Reading a nanobody interface with a DUF982 protein

The starting design is a nanobody that rests its CDR2 and CDR3 loops against a helix of its target, a DUF982 domain-containing protein from Phyllobacterium endophyticum. Every structure and outcome here is computed, with no binding measured in an experiment.

Target, possibly one domain of the protein: MTKRVFQHVNVDTANAGRILTVASVEDALEFMRRHWPRDKAGKFNAAERACLEALDGRQSVEAARRAFVAATQEAGLYIKERTP

Starting nanobody: QVQLVESGGGLVQSGDSLRLSCTASGRSISLFLMGWYRQAPGKRRELVADIFRSGKTNYADSVKGRFTISRDNTKDTVYLQMNSLKPEDTAVYYCNAIDIIGNIDYWGKGTQVTVSS

Co-folded model of the target and the binder:
């Protein structure tokens, strides 16, 4: 088991205009490296750090997810999940 | 310390297919986010497709349904199958690898794809 899996986060991709489902710390970092807008705000750096720390076991997966969600919300990339 | 070599480009007619290959040397591609970019004359380089280490893929709208990215980690090779080619797909295609831990990008030299009508 090599992936840090978390509850899914749906994000809008800046390049394709499509929704991507992010479900692990690794996928979050890949999204941040490839699909993030050029104008990165402060929460981007916190999310990147939290995700890298989670890969090293120095941060919880849940904390990394929360930081990632906050950064996607700040950048306008977050897609609200369908409510019941 | 990673070298990427693209192959498979060429001149084809509208509606044809091509398969691009990108072979890495130096490090296993299993550690990398792999992607294909393209740049037409006078235009910015744009992402065409990428494939995450998890196998999850993403495509530009202009190629969705026509192009398929895949990876073979045992051969350190990523592929772009390009079907139903259009003149608008004419560009230099570049292979890209990102080492997420090291935050290092690697780029190939590119391969020309030309689609005539």
């Amino acid at each position: 088991m090599t992936k840090r899996v978390f509850q899914h986060v749906n994000v809008d991709t800046a390049n394709a205009g499509r929704i991507l489902t992010v479900a692990s710390v690794e996928d979050a970092l890949e999204f941040m490296r490839r699909h993030w807008p050029r104008d990165k705000a402060g929460k981007f750096n916190a999310a990147e750090r939290a995700c890298l720390e989670a890969l090293d076991g120095r941060q919880s997966v849940e904390a990394a997810r929360r930081a990632f969600v906050a950064a996607t919300q700040e950048a306008g990339l977050y897609i609200k999940e369908r409510t019941p | 310390q990673v070298q990427l070599v693209e192959s498979g480009g060429g001149l084809v007619q509208s509606g044809d297919s091509l398969r691009l290959s990108c072979t890495a040397s130096g490090r296993s591609i299993s550690l990398f986010l792999m992607g294909w970019y393209r740049q037409a004359p006078g235009k910015r380089r744009e992402l065409v497709a990428d494939i995450f280490r998890s196998g999850k893929t993403n495509y530009a709208d202009s190629v969705k349904g026509r192009f398929t990215i895949s990876r073979d980690n045992t051969k350190d090779t990523v592929y772009l199958q390009m079907n139903s080619l259009k003149p608008e797909d004419t560009a230099v295609y570049y292979c890209n690898a990102i080492d997420i831990i090291g935050n290092i990008d690697y780029w190939g030299k590119g391969t020309q794809v030309t689609v005539s009508s």

Numbering is sequential along each chain, with no antibody scheme. The target helix presents acidic Asp27 and Glu30, then basic Arg33 and Arg34, with His35 just beyond. The binder's CDR2 covers the acidic part and reaches a strand bearing target Leu20, while CDR3 lies along the arginines. Binder Leu33, in CDR1, touches Glu30 and Arg34. Each step is compared with the incumbent, the best design so far.

Step 1 is T57I, at a CDR2 threonine with no steady target contact. The predicted effect is strongly negative, and the variant has no reliable pose. Contacts do not explain this, although the threonine hydroxyl may help shape the loop.

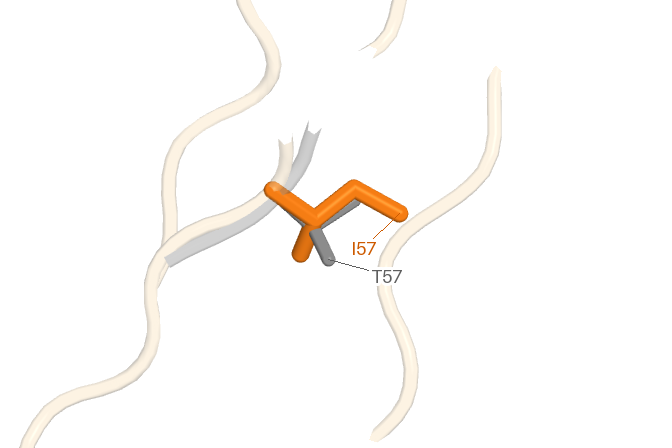
T57I overlaid on the earlier pose, with the old side chain gray and the new one orange; target residues, blue in these close-ups, are too distant to appear. Only one of the repeated predictions is pictured each time, with dashes for its possible hydrogen bonds; only those that persist from model to model count as bonds in the text.

Step 2 tries F52I. In CDR2, Phe52 nestles against target Leu20, Asp27, Glu30, Phe31 and His35. The change has a large negative predicted effect, leaving the binding mode uncertain. A compact, branched side chain probably cannot cover the surface that the flat ring spans.

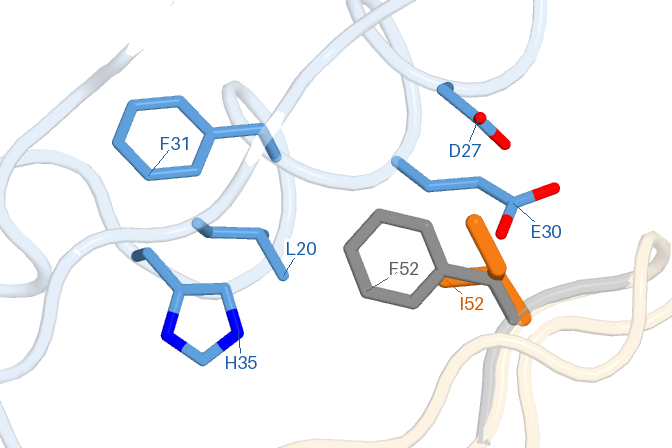
F52I overlaid on the earlier pose, among target Leu20, Asp27, Glu30, Phe31 and His35.

Step 3 combines K56I+I98N. Lys56, in CDR2, touches target Leu20, hydrogen-bonds to the Thr21 backbone and forms a salt bridge with Asp27. Ile98, in CDR3, lies against target Arg33 and Arg34. The predicted effect is positive, and this variant becomes the incumbent. Ile56 keeps only the Leu20 contact, and Asn98 only the one with Arg34. Binder Thr57, through its backbone, and Asn58 gain hydrogen bonds to target Arg18. Target Arg34 leaves binder Leu47 and Asp50 and forms a salt bridge with Asp105 instead. Isoleucine plausibly suits the nonpolar Leu20, and asparagine the polar arginine surroundings, but neither mutation can take the credit separately.

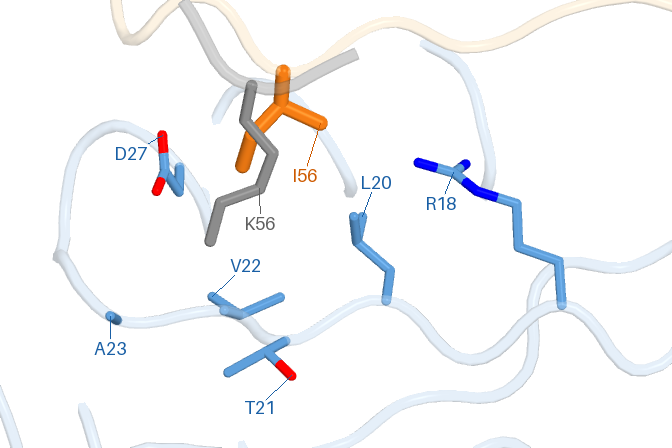
K56I beside target Arg18, Leu20, Thr21 and Asp27.

Step 4 makes S54D+I56L in CDR2, where Ser54 hydrogen-bonds to target Asp27 and Ile56 rests on Leu20. Here the predicted effect is sharply negative, with no dependable placement of the binder. Putting a carboxylate next to Asp27 could turn a hydrogen bond into repulsion, though the leucine may also contribute.

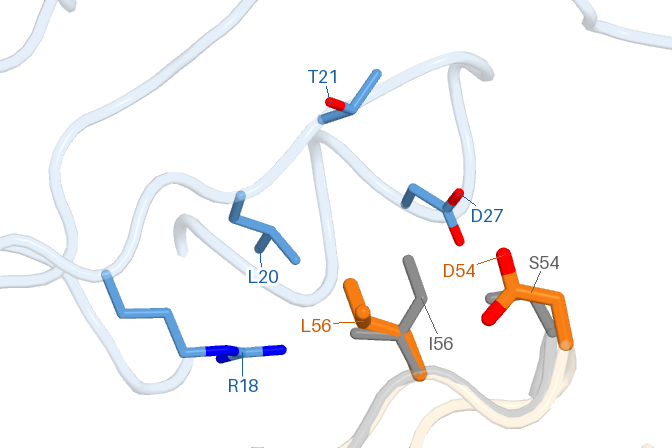
S54D+I56L overlaid on the earlier pose, near target Leu20 and Asp27.

Step 5 pairs I56L+D105G, altering the contact with target Leu20 and the CDR3 aspartate that pairs with Arg34. The predicted effect is heavily negative. Leu56 still touches Leu20, but Gly105 has no steady partner. Target Arg34 returns to binder Asp50 and leans on Tyr37, losing Asn98, while the hydrogen bonds from binder Thr57 and Asn58 to target Arg18 vanish. Much of the rearrangement from step 3 is thus undone, which may explain the loss.

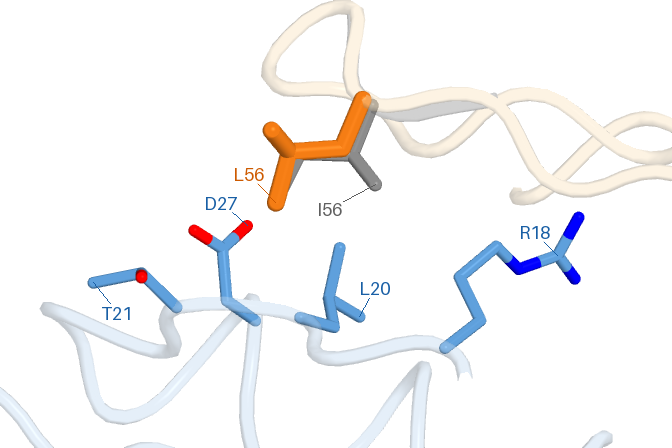
I56L near target Arg18, Leu20, Thr21 and Asp27.

Step 6 introduces I100V+I101L in CDR3. Ile100 contacts target Glu26, Leu29 and Glu30, and its backbone hydrogen-bonds to Arg33. Ile101 only grazes Arg33, Leu52 and Leu55. The predicted effect is neutral, so the incumbent stays. Val100 keeps everything except Glu26, and Leu101 remains as loosely engaged as its predecessor, consistent with two conservative swaps.

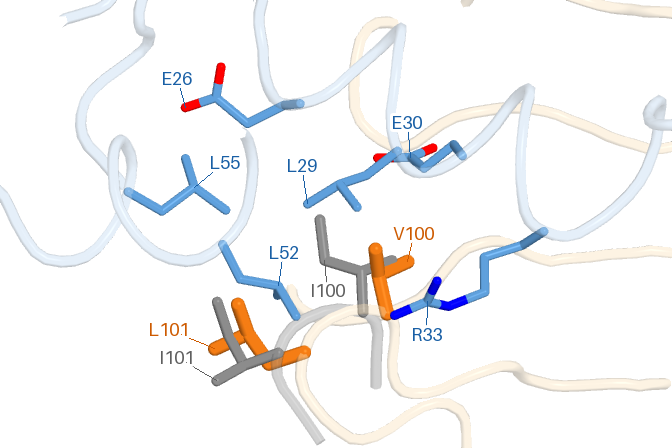
I100V+I101L facing target Glu26, Leu29, Glu30, Arg33, Leu52 and Leu55.

Step 7 is N96P+D105F, at two CDR3 positions facing target Arg34: Asn96 brushes it and Asp105 supplies the salt bridge. A large negative effect is predicted, and no trustworthy complex emerges. Proline may distort the base of the loop, and phenylalanine removes the complementary charge. Either could be responsible.

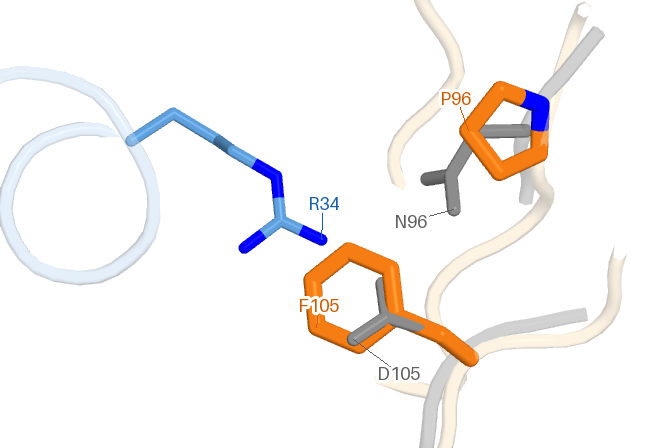
N96P+D105F overlaid on the earlier pose, beside target Arg34.

Step 8 changes CDR2 neighbors with F52M+R53Y. Phe52 now sits among target Asp27, Glu30, Phe31 and His35, while Arg53 lies against Glu30 and makes a backbone hydrogen bond to it. The predicted effect is strongly negative, and the pose becomes unreliable. Giving up both a rigid ring and a positive charge at this acidic patch offers two possible causes.

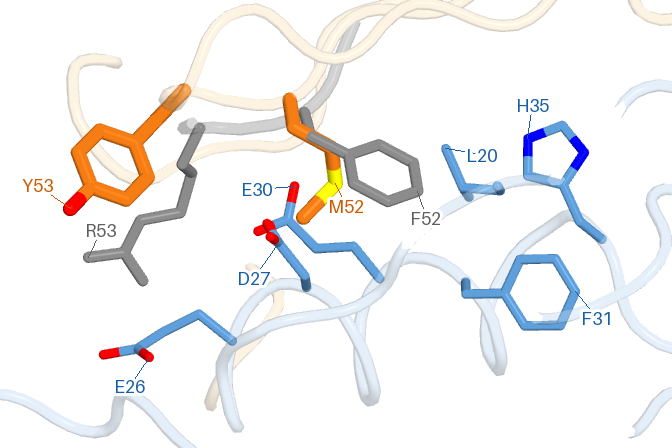
F52M+R53Y overlaid on the earlier pose, near target Asp27, Glu30, Phe31 and His35.

Step 9 tests R53S+D105Y, replacing the binder's partners for target Glu30 and Arg34. This pair has a severely negative predicted effect, with no settled binding mode. Both replacements are uncharged, so the match to the helix's acidic and basic parts probably suffers.

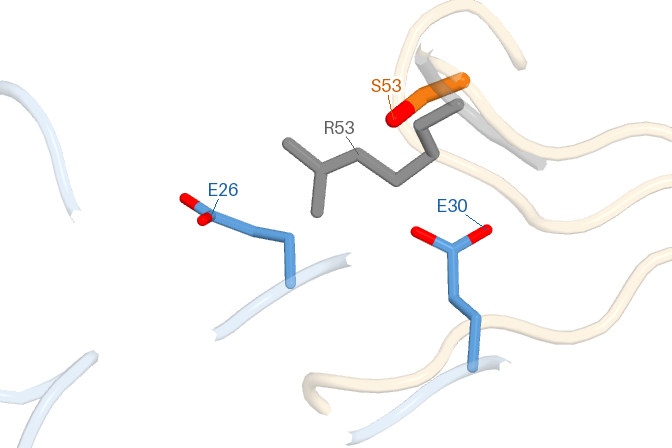
R53S overlaid on the earlier pose, near target Glu26 and Glu30.

Step 10 brings N103D+D105I to CDR3. Asn103 touches and hydrogen-bonds to target Arg33, and Asp105 pairs with Arg34. The predicted effect is deeply negative, and the binder cannot be placed with confidence. Aspartate might seem a good partner for Arg33, but any benefit evidently fails to offset the cost of the combined change.

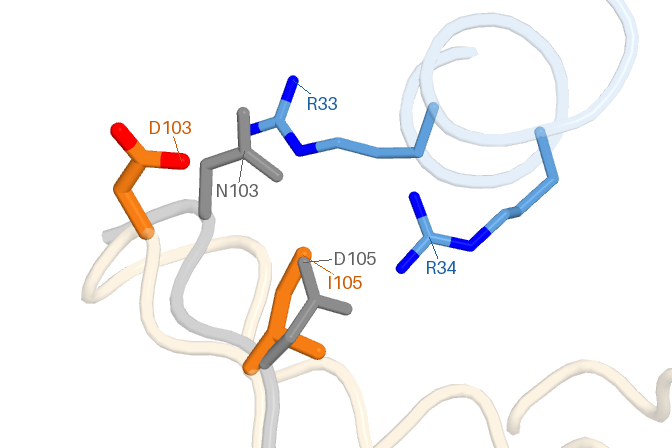
N103D+D105I overlaid on the earlier pose, beside target Arg33 and Arg34.

Step 11 applies D50G+R53K in CDR2, where Asp50 hydrogen-bonds to target His35 and Arg53 meets Glu30. The predicted effect is negative by a wide margin, with the docking left uncertain. Lysine preserves charge but lacks arginine's flat guanidinium group, while glycine removes the His35 partner and may loosen the fold. Their contributions cannot be separated.

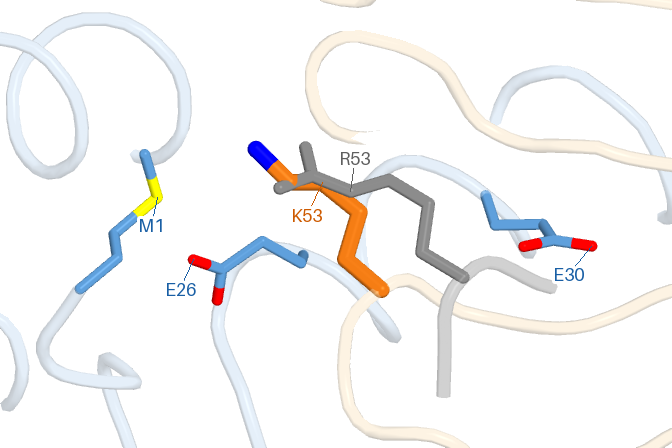
R53K near target Glu26 and Glu30.

Step 12 takes I101L alone, at the CDR3 position that skims target Arg33, Leu52 and Leu55. The predicted effect is negligible. Leu101 settles against Leu55, but this small peripheral contact apparently adds little.

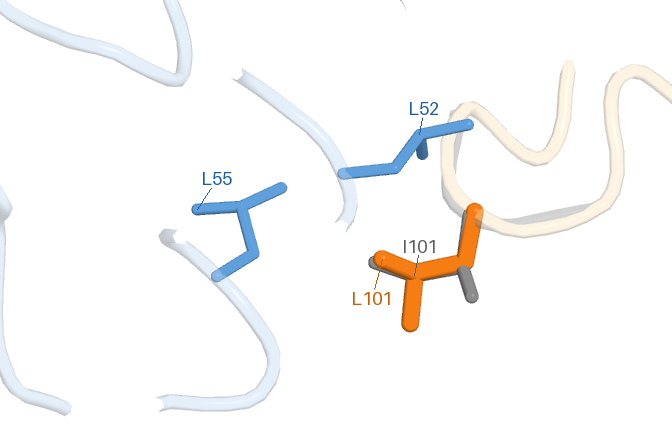
I101L beside target Leu52 and Leu55.

Step 13 shortens the same lightly engaged side chain with I101V. Essentially no effect is predicted. Val101 still just reaches target Arg33, Leu52 and Leu55, suggesting that this site tolerates modest variation among aliphatic residues.

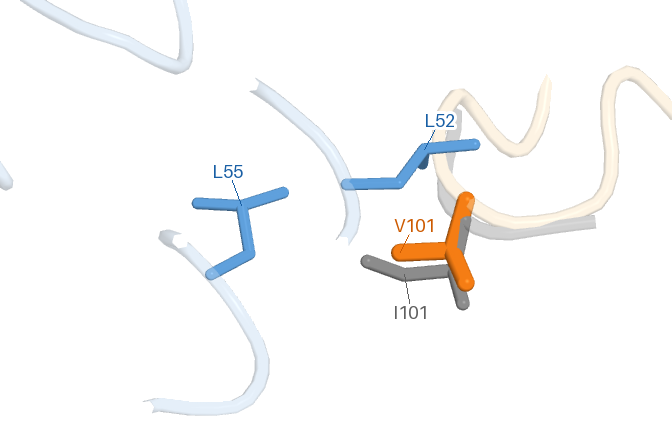
I101V beside target Leu52 and Leu55.

Step 14 isolates R53Y, removing the arginine that rests on target Glu30. Its predicted effect is strongly negative, and no credible pose remains. This mutation is therefore sufficient for a loss like that in step 8. A neutral ring probably fits poorly near acidic Glu26 and Glu30, although the lysine variant leaves open whether charge alone is enough.

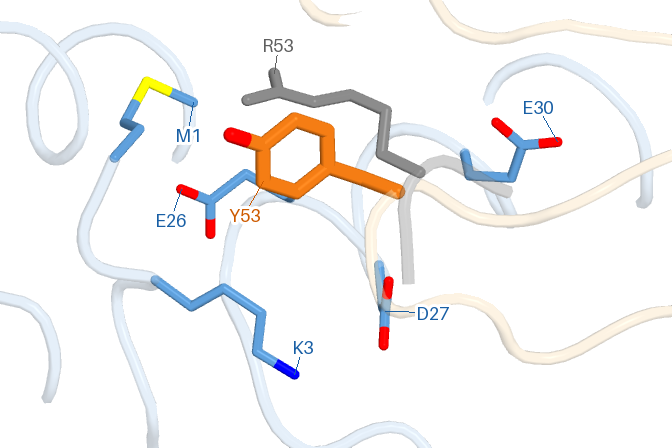
R53Y near target Glu26, Asp27 and Glu30.

Step 15 is F52L, at the ring enclosed by target Asp27, Glu30, Phe31 and His35. The predicted effect is large and negative, with no well-defined complex. Leucine fares like isoleucine, so hydrophobicity alone seems insufficient here, and the ring's size and flatness probably matter.

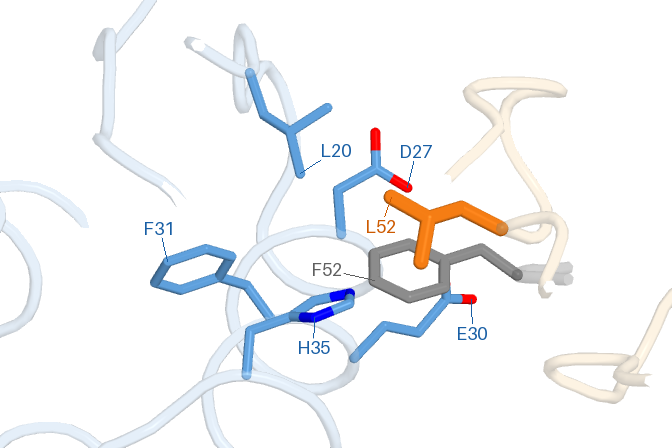
F52L among target Leu20, Asp27, Glu30, Phe31 and His35.

Step 16 makes I100V by itself, where isoleucine touches target Glu26, Leu29 and Glu30 and bonds through its backbone to Arg33. The predicted effect is positive, making this the new incumbent. Val100 gives up only Glu26. Binder Arg53 gains a salt bridge with target Glu30, Tyr37 leans on target Arg34, and the Ile101 backbone hydrogen-bonds to target Arg33, which loses its hydrogen bond to binder Asn103. The smaller side chain may let the binder seat more snugly. Since the same mutation was neutral alongside I101L, its benefit appears to depend on its neighbor.

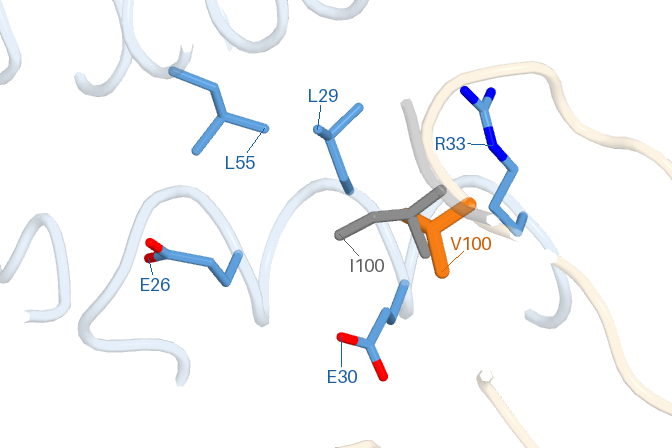
I100V near target Glu26, Leu29, Glu30 and Arg33.

Step 17 combines N58S+D105N. Asn58, in CDR2, touches and hydrogen-bonds to target His35, and Asp105 pairs with Arg34. The predicted effect is neutral, and the incumbent is retained. Ser58 only brushes target Ala16, Arg18, Leu20 and His35, while Asn105 has no steady contact. New contacts from binder Leu47 to target Arg34 and binder Asn98 to target Arg33 may compensate. The Asp105 salt bridge is dispensable in this setting, so its removal may not fully explain the earlier losses.

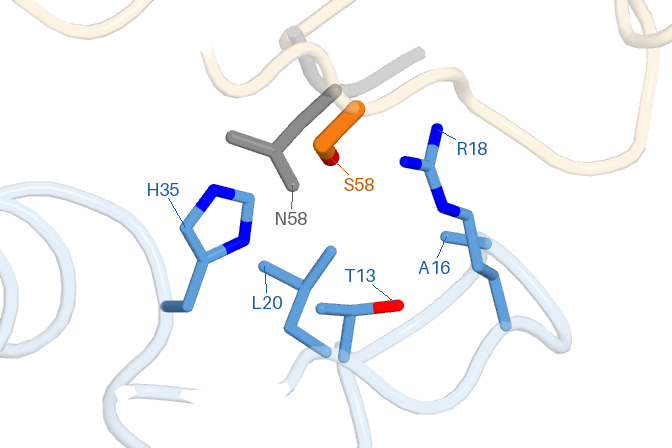
N58S near target Ala16, Arg18, Leu20 and His35.

Step 18 tries F52R, replacing the ring that contacts target Asp27, Glu30, Phe31 and His35. A strongly negative effect is predicted, and the binder finds no reliable position. Despite the nearby acids, a flexible, charged side chain seems unable to replace aromatic packing.

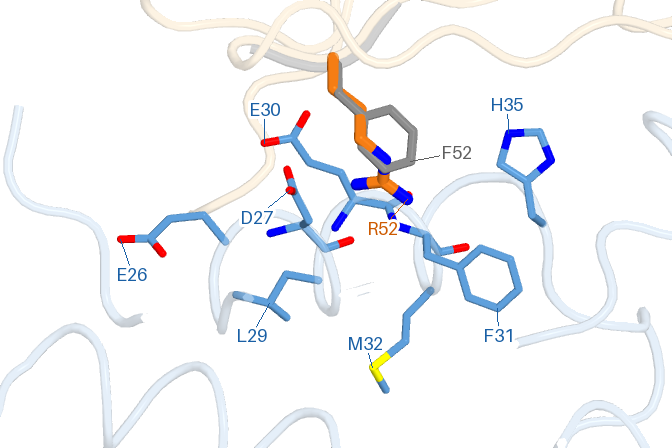
F52R overlaid on the earlier pose, among target Asp27, Glu30, Phe31 and His35.

Step 19 is I101F. Ile101 now rests on target Leu52 and hydrogen-bonds through its backbone to Arg33. The predicted effect is negative. Phe101 contacts Leu55 instead, and the backbone bond disappears, along with the salt bridge from binder Arg53 to target Glu30 and the packing of binder Tyr37 on target Arg34. The bulky ring probably disturbs the seating gained in step 16.

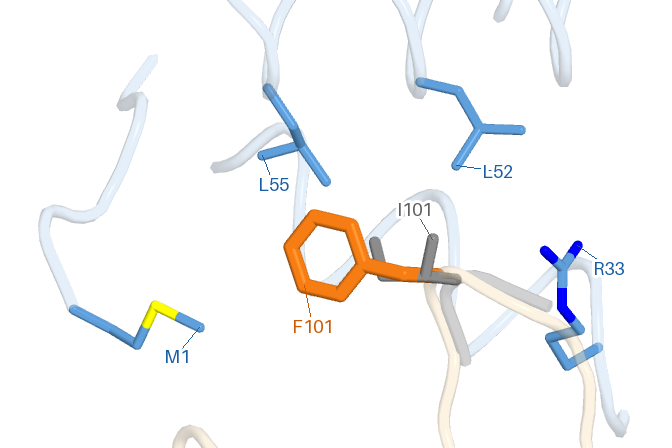
I101F near target Arg33, Leu52 and Leu55.

The best design overall is the incumbent from step 16, carrying K56I+I98N+I100V. Its modelled interface is confident, and its predicted effect relative to the start is strongly positive.

Final nanobody: QVQLVESGGGLVQSGDSLRLSCTASGRSISLFLMGWYRQAPGKRRELVADIFRSGITNYADSVKGRFTISRDNTKDTVYLQMNSLKPEDTAVYYCNANDVIGNIDYWGKGTQVTVSS

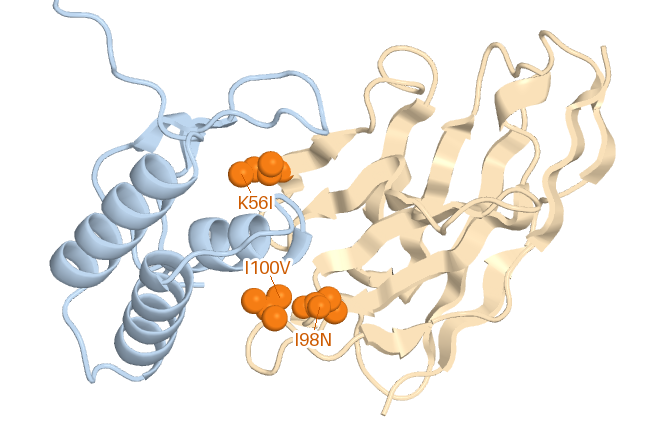
The final complex, with the target pale blue, the binder pale orange and the side chains that differ from the start as orange spheres.

Against this target, the predictions favor a CDR2 built around Phe52, covering target Phe31 and His35, and Arg53, paired with target Glu30. Beside them they favor Ser54 as a neutral hydrogen-bond partner for target Asp27, Asp50 toward target His35, and nonpolar Ile56 on target Leu20, though these were varied only in pairs. Threonine is preferred to isoleucine at binder position 57, whose backbone bonds to target Arg18.

In CDR3, the predictions favor small, nonpolar Val100 against target Leu29, followed by aliphatic Ile101, with both backbones bonding to target Arg33. Target Arg34 is met by polar binder residues, including Tyr37, Asn96 and Asp105. Asparagine is tolerated at 105 alongside N58S, whereas every pair placing glycine or a bulky hydrophobic residue there fares poorly. The clearest things to avoid are aliphatic or charged replacements for Phe52, tyrosine at 53, isoleucine at 57 and phenylalanine at 101, with an acid facing target Asp27 also suspect.